# A minibinder against a PapB family regulatory protein

The target was an adhesin biosynthesis transcription regulatory protein of the PapB family, from Escherichia. Its binding site combined two loop segments with neighbouring helical residues and offered exposed backbone, small side chains and charges of both signs.

Target sequence: MFMKLDEHILRHTLSCYRCSVKLTAANICNEHFWLLIELSGVRSEKIIMSLKDYLVDGFSKKEACEKNGVSLSYFSVTLKKLSYINNISALLSEYYHGDF

Starting binder, 86 residues: QFPSPNDTAEELADRVERMVDAGDTSIEMKRQARILYGRAANEFQRHPSPENLRNIERAIALGERIGDEDDEDLIQLLRDLARAYQ

In silico complex, binder last:
Amino acid sequence: MFMKLDEHILRHTLSCYRCSVKLTAANICNEHFWLLIELSGVRSEKIIMSLKDYLVDGFSKKEACEKNGVSLSYFSVTLKKLSYINNISALLSEYYHGDF
Amino acid sequence: QFPSPNDTAEELADRVERMVDAGDTSIEMKRQARILYGRAANEFQRHPSPENLRNIERAIALGERIGDEDDEDLIQLLRDLARAYQ
């Protein structure tokens, strides 16, 4: 956390942590997935494809990791990163009122 | 067959229930069930309601019948959501 206002927003997100939306199997579309990847800065093709197999196509975490040759621990850490980014993006969207 | 992003938790529960009742144990049935678990959680978190809680309870029951250890974290999420509502 790098600023007091940003810390307050993150603390609000953390206080809702138990009720926050987790990214789950096959519950985001392909476009949504690639936006999360873009925001995350993740570049490894293997981890990207494993996350896509899970989040878009609904393979289990184990199947996705085995298919793409990635460790379950690396997969889990990166999945948590995407879930965090997704939650922050949802909060950020409240500053856009659909004026477009 | 890949479910539509627009399938509701109720539609998914109906489909998975029919597959399980028919004795389906395939990878595809388990994939459809995983989609149901996530959809029920997402719908409830966006709009907590008795109807969406019922879909969580249906999803838990189906998940326990299926018994796939790889999905235990998703089933536990559903149990935690149901408890928090009450």
């Amino acid at each position: 956390m790098f600023m007091k206002l940003d810390e307050h927003i993150l603390r609000h997100t953390l206080s809702c942590y138990r009720c926050s939306v987790k990214l789950t199997a096959a519950n985001i579309c392909n476009e949504h997935f690639w936006l999360l990847i873009e925001l995350s800065g993740v570049r490894s093709e293997k981890i990207i494809m494993s996350l896509k197999d899970y989040l878009v196509d609904g393979f289990s975490k184990k199947e996705a990791c085995e298919k793409n040759g990635v460790s379950l621990s690396y997969f889990s850490v990166t999945l948590k990163k995407l879930s965090y980014i997704n939650n922050i993006s949802a909060l950020l969207s409240e500053y856009y009122h659909g004026d477009f | 067959q890949f479910p539509s992003p627009n399938d509701t938790a109720e539609e998914l529960a109906d489909r998975v229930e029919r597959m399980v009742d028919a004795g389906d144990t395939s990878i595809e049935m388990k994939r459809q069930a995983r989609i149901l678990y996530g959809r029920a959680a997402n719908e409830f978190q966006r709009h907590p309601s008795p109807e969406n809680l019922r879909n969580i309870e249906r999803a838990i029951a189906l998940g326990e019948r299926i018994g796939d250890e790889d999905d235990e974290d998703l089933i536990q999420l559903l149990r935690d959501l149901a408890r928090a509502y009450q």

All structures and binding outcomes here were predicted by computer, and none was measured. Each variant was built on the best design so far, called the reference, and compared with it. Residues belong to the binder unless assigned to the target.

The starting binder engaged mainly through helices 2 and 4. On helix 2, Arg31 and Arg34 met the target around Asp57 and Gly58, while Ile35 and Arg39 hydrogen-bonded to target Asn27. On helix 4, Asp70 lay against target Ser60, Asp73 paired with target Lys61, and Leu74 rested on target Thr24.

## 1. Positions 39 and 74

The variant p.Arg39Tyr + p.Leu74Val scored about level with the starting design, which remained the reference. Tyr39 lost the arginine's hydrogen bonds to target Asn27, and the shorter Val74 no longer held target Thr24. In the shifted pose, Arg34 settled against target Gly58 and Asn42 bonded to the backbone of target Asn27, perhaps offsetting those losses.

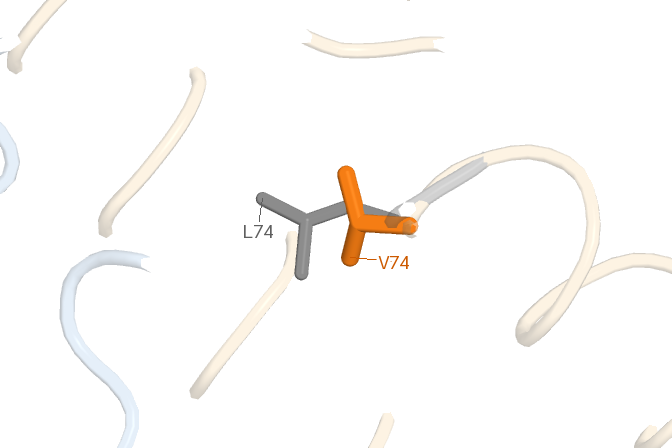
The p.Leu74Val site, with the old binder laid onto the new pose, the old side chain gray and the new orange; target residues, blue in close-ups, are too distant to appear. Throughout, dashed lines are the polar contacts of just the one model drawn; the text goes by what most predictions agree on, which may be fewer bonds.

## 2. Positions 35, 42 and 74

The combination p.Ile35Val + p.Asn42Ser + p.Leu74Ser scored far above the reference and replaced it. Val35 stayed against target Ala26, but the pose moved, and positions 35 and 39 both lost their hydrogen bonds to target Asn27. Ser42 made no lasting contact, and Ser74 only grazed target Thr24 and Ala25, while Arg34 gained packing against target Gly58. A smaller residue at 74 may have let the binder seat better, although no edit was isolated.

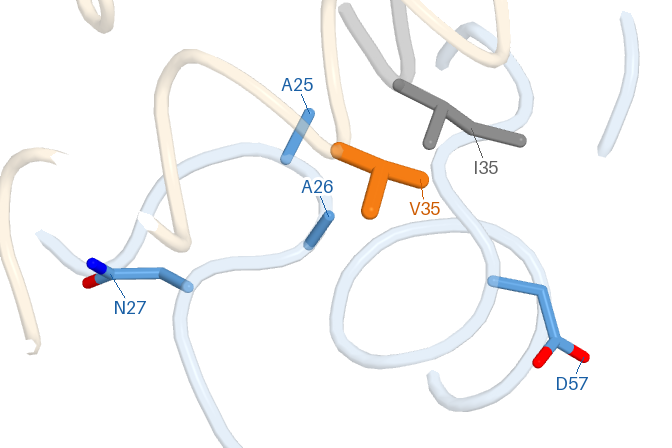
The p.Ile35Val edit beside target Ala25, Ala26, Asn27 and Asp57.

## 3. Positions 34 and 73

Together, p.Arg34Val + p.Asp73Ala were predicted to diminish binding greatly and were discarded. No reliable pose emerged. Arg34 had lain against target Ala25, Gly58 and Ser60, hydrogen-bonded to that glycine's backbone and formed a salt bridge with target Glu63. Valine lacks both the reach and the charge for this role, a likely cause given that Asp73 had made only marginal contact.

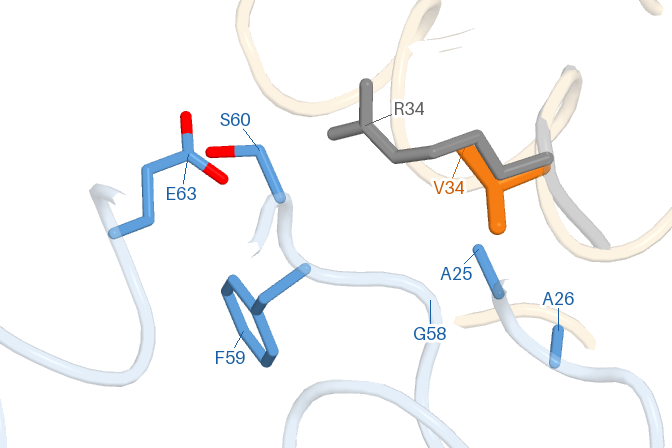
The p.Arg34Val edit, laid onto the earlier pose, near target Ala25, Gly58, Ser60 and Glu63.

## 4. Positions 31 and 34

With p.Arg31Lys + p.Arg34Lys, the binder scored far below the reference, which was kept. The variant could not be placed with confidence. Arg31 had hydrogen-bonded to the backbone of target Asp57 and stretched along target Asp57, Gly58 and Phe59. Lysine preserves positive charge, so at least one position probably needed arginine's flat guanidinium group and its spread of hydrogen-bond donors.

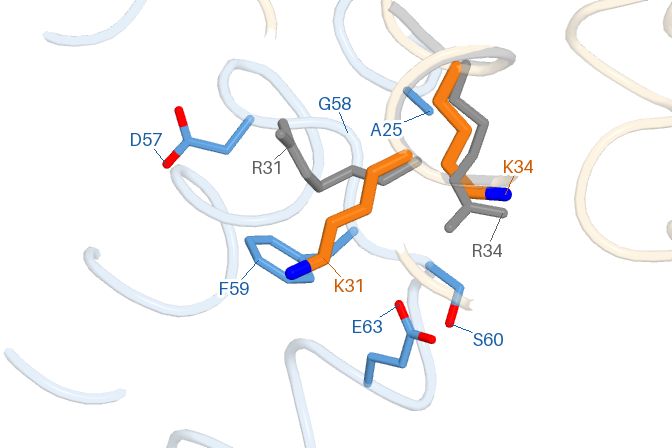
The p.Arg31Lys + p.Arg34Lys pair, laid onto the earlier pose, near target Asp57, Gly58, Phe59 and Glu63.

## 5. Positions 47, 74 and 80

The edits p.His47Lys + p.Ser74Asp + p.Asp80Leu sharply diminished predicted binding and were dropped. On helix 4, Leu80 lost the aspartate's hydrogen bond and packing with target Tyr17. Asp74 brushed target Tyr54, and the loop residue Lys47 found no steady partner. The shifted binder gained hydrogen bonds to target Asn27 and Ser60, but Arg31 and Arg34 each lost some packing, apparently a poor exchange.

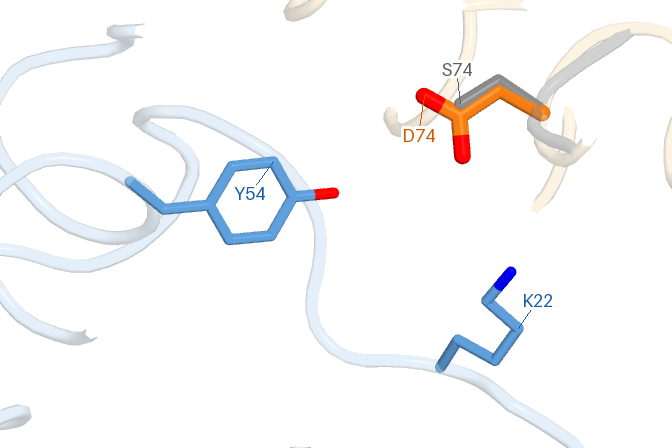
The p.Ser74Asp edit near target Lys22 and Tyr54, with the old binder laid onto the new pose.

## 6. Positions 3, 27 and 74

The variant p.Pro3Ala + p.Ile27Ser + p.Ser74Leu scored far below the reference and was set aside. Position 3 had no stable contact before or after, and Ser27 lost only a faint touch on target Glu63. Leu74 pressed against target Thr24 and Ala25, and the pose changed. Its added bulk may have displaced the binder, though effects of the other edits could not be excluded.

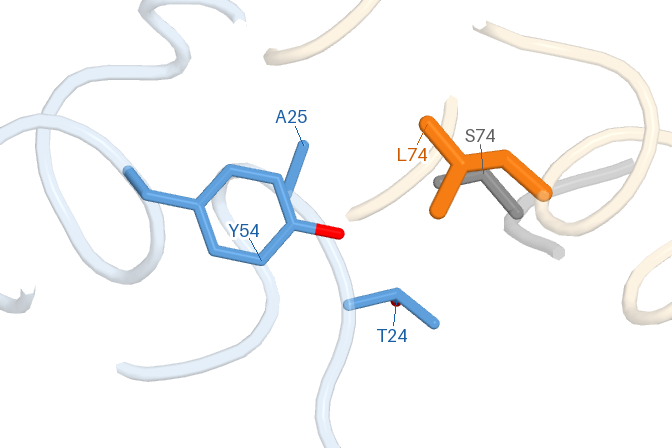
The p.Ser74Leu edit with target Thr24, Ala25 and Tyr54.

## 7. Positions 24, 45 and 85

Predicted binding was diminished by p.Asp24Ser + p.Gln45Leu + p.Tyr85Leu, so the reference stood. Loop position 24 remained without a partner. Leu45 kept the glutamine's contact with target Arg18, adding a backbone hydrogen bond there and packing against target Leu14. Leu85 reached target Phe2 and Leu5 as well as target Leu10, which the tyrosine had touched. These added contacts outside the main site did not explain the decline.

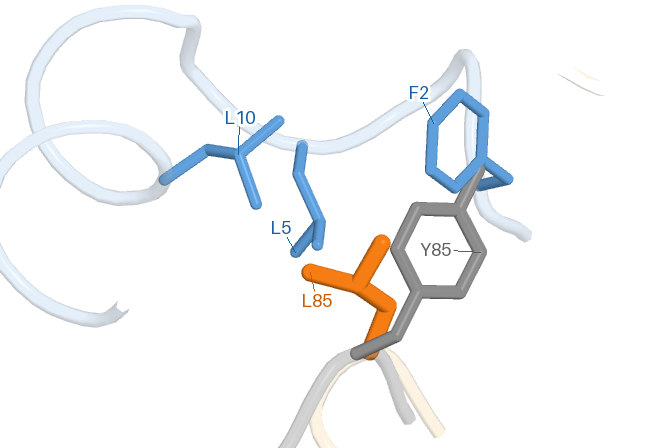
The p.Tyr85Leu edit among target Phe2, Leu5 and Leu10.

## 8. Positions 38, 44 and 80

Carrying p.Gly38Phe + p.Phe44Trp + p.Asp80Ile, the binder scored far below the reference and was not retained. Its placement became uncertain. Gly38 on helix 2 had skimmed the target loop from Ala25 to Asn27, where a phenyl ring plausibly had no room. The other edits could also have disturbed the packing of Phe44 against target Leu14 and the hydrogen bond from Asp80 to target Tyr17.

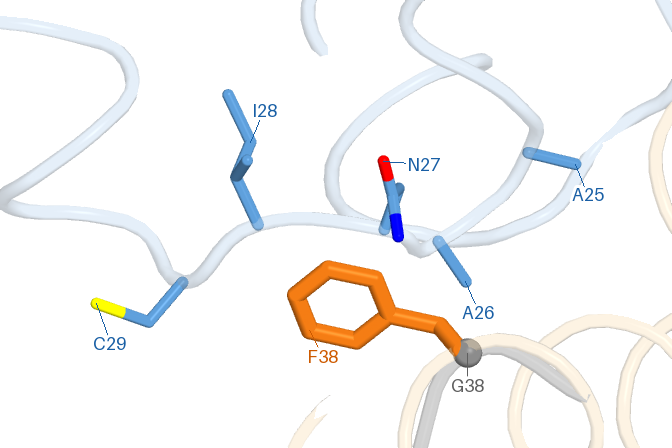
The p.Gly38Phe edit, laid onto the earlier pose, beside target Ala25 through Cys29.

## 9. Positions 74 and 77

The pair p.Ser74Leu + p.Leu77Glu was predicted to diminish binding greatly, leaving the reference unchanged. Glu77 on helix 4 traded hydrophobic contact with target Val21 for a salt bridge to target Lys22. Leu74 again met target Thr24, the pose again shifted, and Arg31 lost its packing against target Asp57. The new ion pair evidently did not make up for these changes.

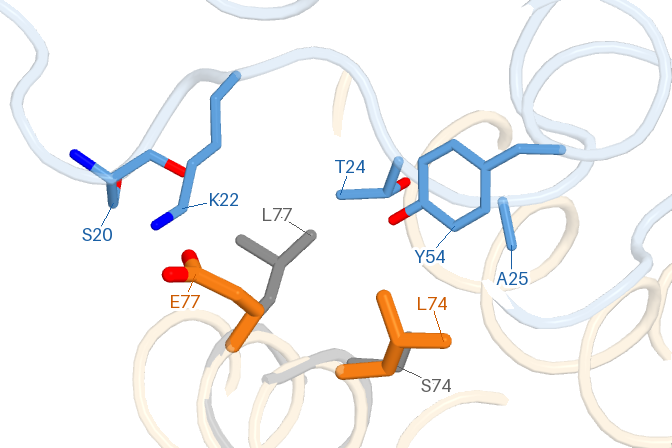
The p.Ser74Leu + p.Leu77Glu pair near target Lys22, Thr24 and Ala25, with the old binder laid onto the new pose.

## 10. Positions 31 and 34

The variant p.Arg31Met + p.Arg34Gln scored far below the reference and was discarded. It yielded no dependable pose. Both replacements are fairly long but neutral: methionine cannot donate a side-chain hydrogen bond to the backbone of target Asp57, and glutamine cannot form a salt bridge with target Glu63. Long, flexible side chains alone appeared insufficient.

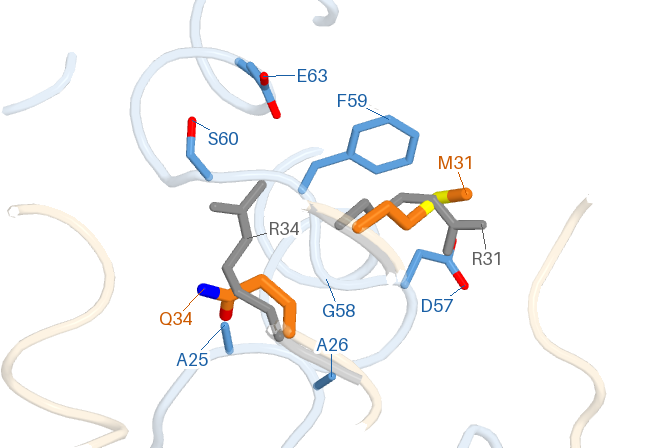
The p.Arg31Met + p.Arg34Gln pair, laid onto the earlier pose, near target Asp57, Gly58, Ser60 and Glu63.

## 11. Positions 31 and 45

Introducing p.Arg31Phe + p.Gln45Ile greatly diminished predicted binding, and neither edit was kept. The complex could not be modelled confidently. Phenylalanine offers a flat surface but no donor for the backbone of target Asp57, which may account for the loss. The edit at 45, where glutamine had leaned on target Arg18, could also have contributed.

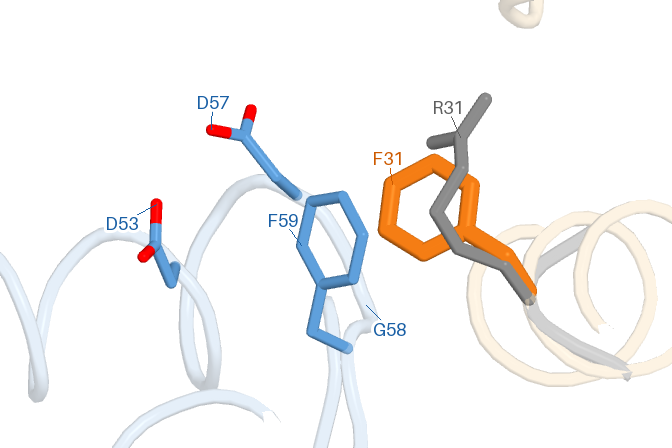
The p.Arg31Phe edit, laid onto the earlier pose, with target Asp53, Asp57, Gly58 and Phe59.

## 12. Positions 2 and 42

With p.Phe2Tyr + p.Ser42Asn, the binder scored above the reference, and both edits were carried forward. Loop position 2 made no steady contact with either ring. The restored Asn42 hydrogen-bonded to the backbone of target Asn27, which the shorter serine had not done. That bond was the likeliest explanation, although the two edits were not separated.

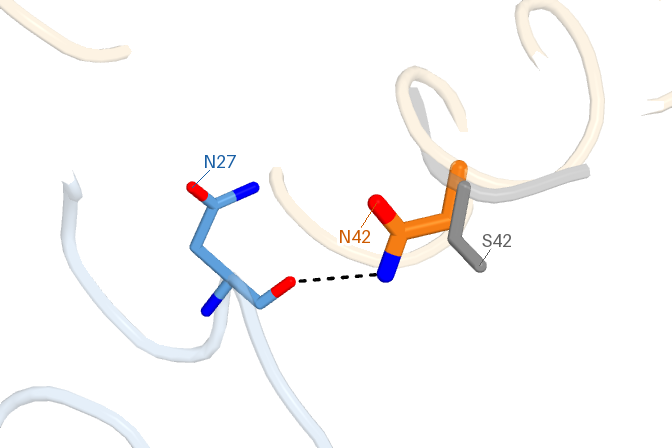
The p.Ser42Asn edit beside target Asn27.

## 13. Positions 31, 70 and 74

The combination p.Arg31His + p.Asp70His + p.Ser74Leu scored far below the new reference and was dropped. No convincing pose was found. His31 was probably too short to reproduce arginine's contacts along target Asp57 to Phe59, and Leu74 restored bulk near target Thr24. Asp70 had only skirted target Ser60 and Lys62, so its part was unclear.

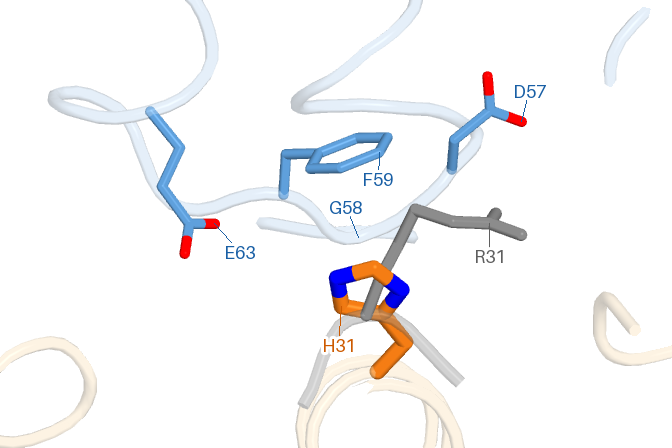
The p.Arg31His edit with target Asp57, Gly58, Phe59 and Glu63.

## 14. Positions 70 and 73

The edits p.Asp70Gln + p.Asp73His were predicted to diminish binding severely and were not adopted. The pose became unreliable even with Arg31 and Arg34 intact. In the reference, Asp73 formed a salt bridge with target Lys22, and Asp70 lay near target Lys62. Removing both carboxylates probably spoiled the charge match between helix 4 and this lysine-rich surface.

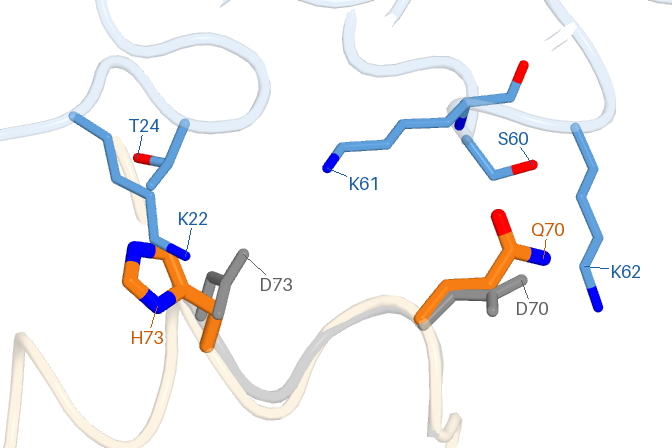
The p.Asp70Gln + p.Asp73His pair, laid onto the earlier pose, near target Lys22, Ser60, Lys61 and Lys62.

## 15. Positions 29, 73 and 74

The variant p.Met29Glu + p.Asp73Glu + p.Ser74Leu scored far below the reference, which stayed in place. Position 29 remained out of steady contact, Glu73 switched the salt bridge from target Lys22 to target Lys61, and Leu74 met target Thr24. In the altered pose, Val35 and Arg39 bonded to target Asn27, but Asn42 lost its hydrogen bond, and Arg31 and Arg34 lost some packing. The rearrangement resembled that of variant 5 and may have reflected the larger side chains on helix 4.

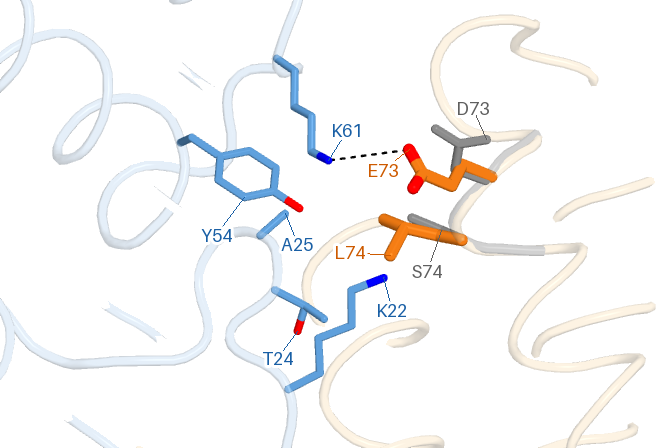
The p.Asp73Glu + p.Ser74Leu pair near target Lys22, Thr24 and Lys61, with the old binder laid onto the new pose.

## 16. Positions 31 and 74

Predicted binding was greatly diminished by p.Arg31Phe + p.Ser74Ala, and the reference was retained. The binder had no well-defined placement. Alanine was a modest change at a lightly contacting position, so losing the hydrogen bond from Arg31 to target Asp57 seemed the likelier cause, consistent with variant 11.

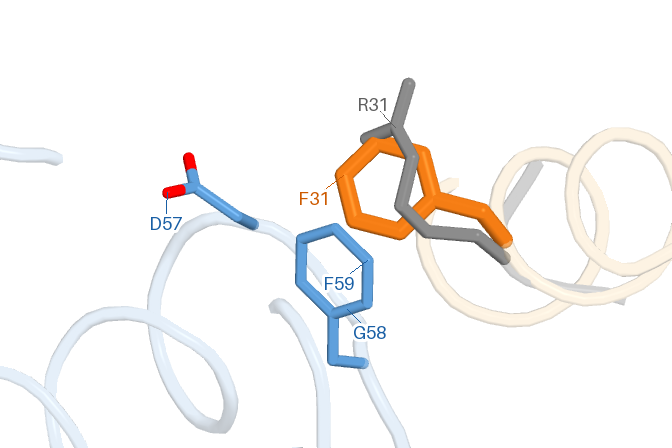
The p.Arg31Phe edit, laid onto the earlier pose, beside target Asp57, Gly58 and Phe59.

## 17. Positions 27, 35 and 73

Bearing p.Ile27Val + p.Val35Ile + p.Asp73Arg, the binder scored far below the reference and was set aside. Positions 27 and 35 kept their contacts. Arg73 lay against target Lys22 and Thr24 but could not form the aspartate's salt bridge, and in the shifted pose Arg34 lost its own bridge to target Glu63. Placing a positive charge beside a target lysine was the most plausible cause.

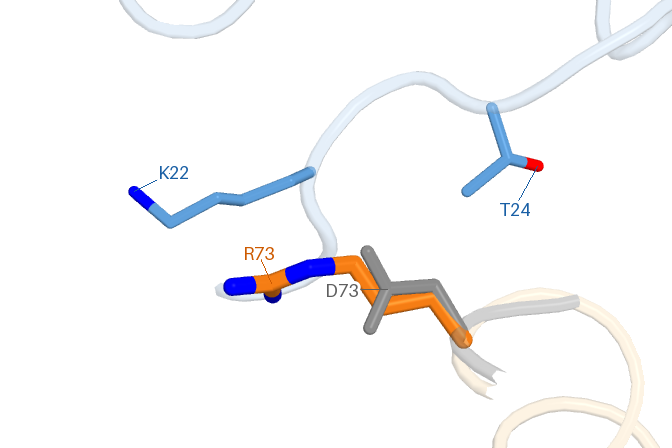
The p.Asp73Arg edit near target Lys22 and Thr24, with the old binder laid onto the new pose.

## 18. Positions 31 and 73

The pair p.Arg31His + p.Asp73Trp was predicted to diminish binding greatly and was discarded. No trustworthy pose resulted. The edits replaced the binder's partners for target Asp57 and target Lys22, so helices 2 and 4 probably each lost an anchor.

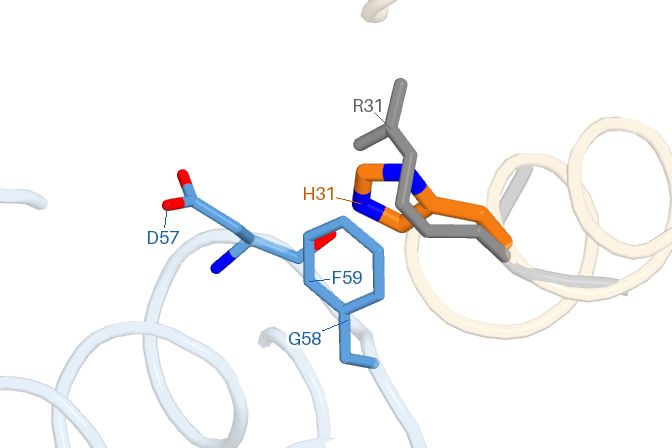
The p.Arg31His edit, laid onto the earlier pose, with target Asp57, Gly58 and Phe59.

## 19. Positions 27 and 35

The variant p.Ile27Pro + p.Val35Ile was predicted to boost binding and became the reference. Pro27 still only brushed target Glu63, and Ile35 sat against target Ala26 as valine had, so these contacts did not explain the gain. Proline may have steadied the beginning of helix 2, or isoleucine may have fitted more snugly.

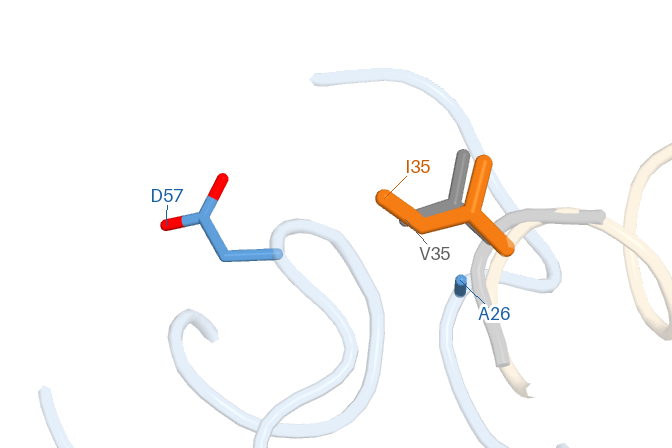
The p.Val35Ile edit with target Ala26 and Asp57.

## The final design

Variant 19 was the best overall and scored far above the start, with a confidently predicted interface. Its net edits were p.Phe2Tyr + p.Ile27Pro + p.Leu74Ser, since positions 35 and 42 had returned to their starting residues.

Final sequence: QYPSPNDTAEELADRVERMVDAGDTSPEMKRQARILYGRAANEFQRHPSPENLRNIERAIALGERIGDEDDEDSIQLLRDLARAYQ

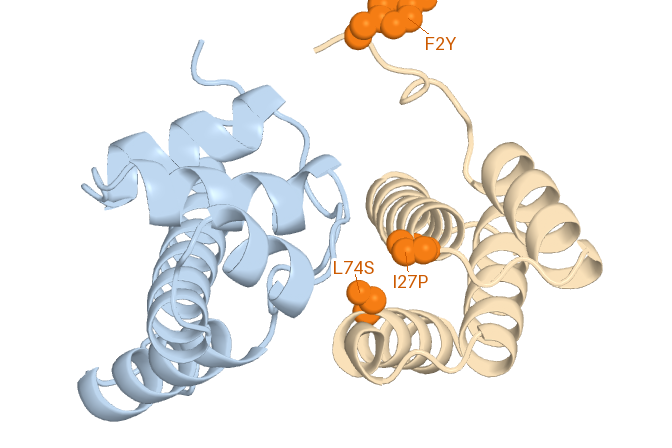
The whole final complex, with the target pale blue, the binder pale orange and side chains that differ from the start as orange spheres.

## What the target wanted from a binder

The predictions favored arginines at 31 and 34, lying along target Asp57 to Ser60 and donating hydrogen bonds to its backbone, with Arg34 also pairing with target Glu63. Further along helix 2, they favored isoleucine or valine at 35 against target Ala26 and, more tentatively, asparagine at 42 for the backbone of target Asn27. On helix 4, they favored a small serine at 74 and aspartate at 73, which bridged target Lys22 and Lys61 in the final design.

The changes to avoid, all inferred from combined edits, were replacing the two arginines, even with lysines, removing or reversing the charge at 73, and placing leucine or aspartate at 74. Bulk at 38 and hydrophobic replacements for Asp80 were also suspect. Extra contacts generally brought no predicted benefit when they came at the expense of the seating of Arg31 and Arg34.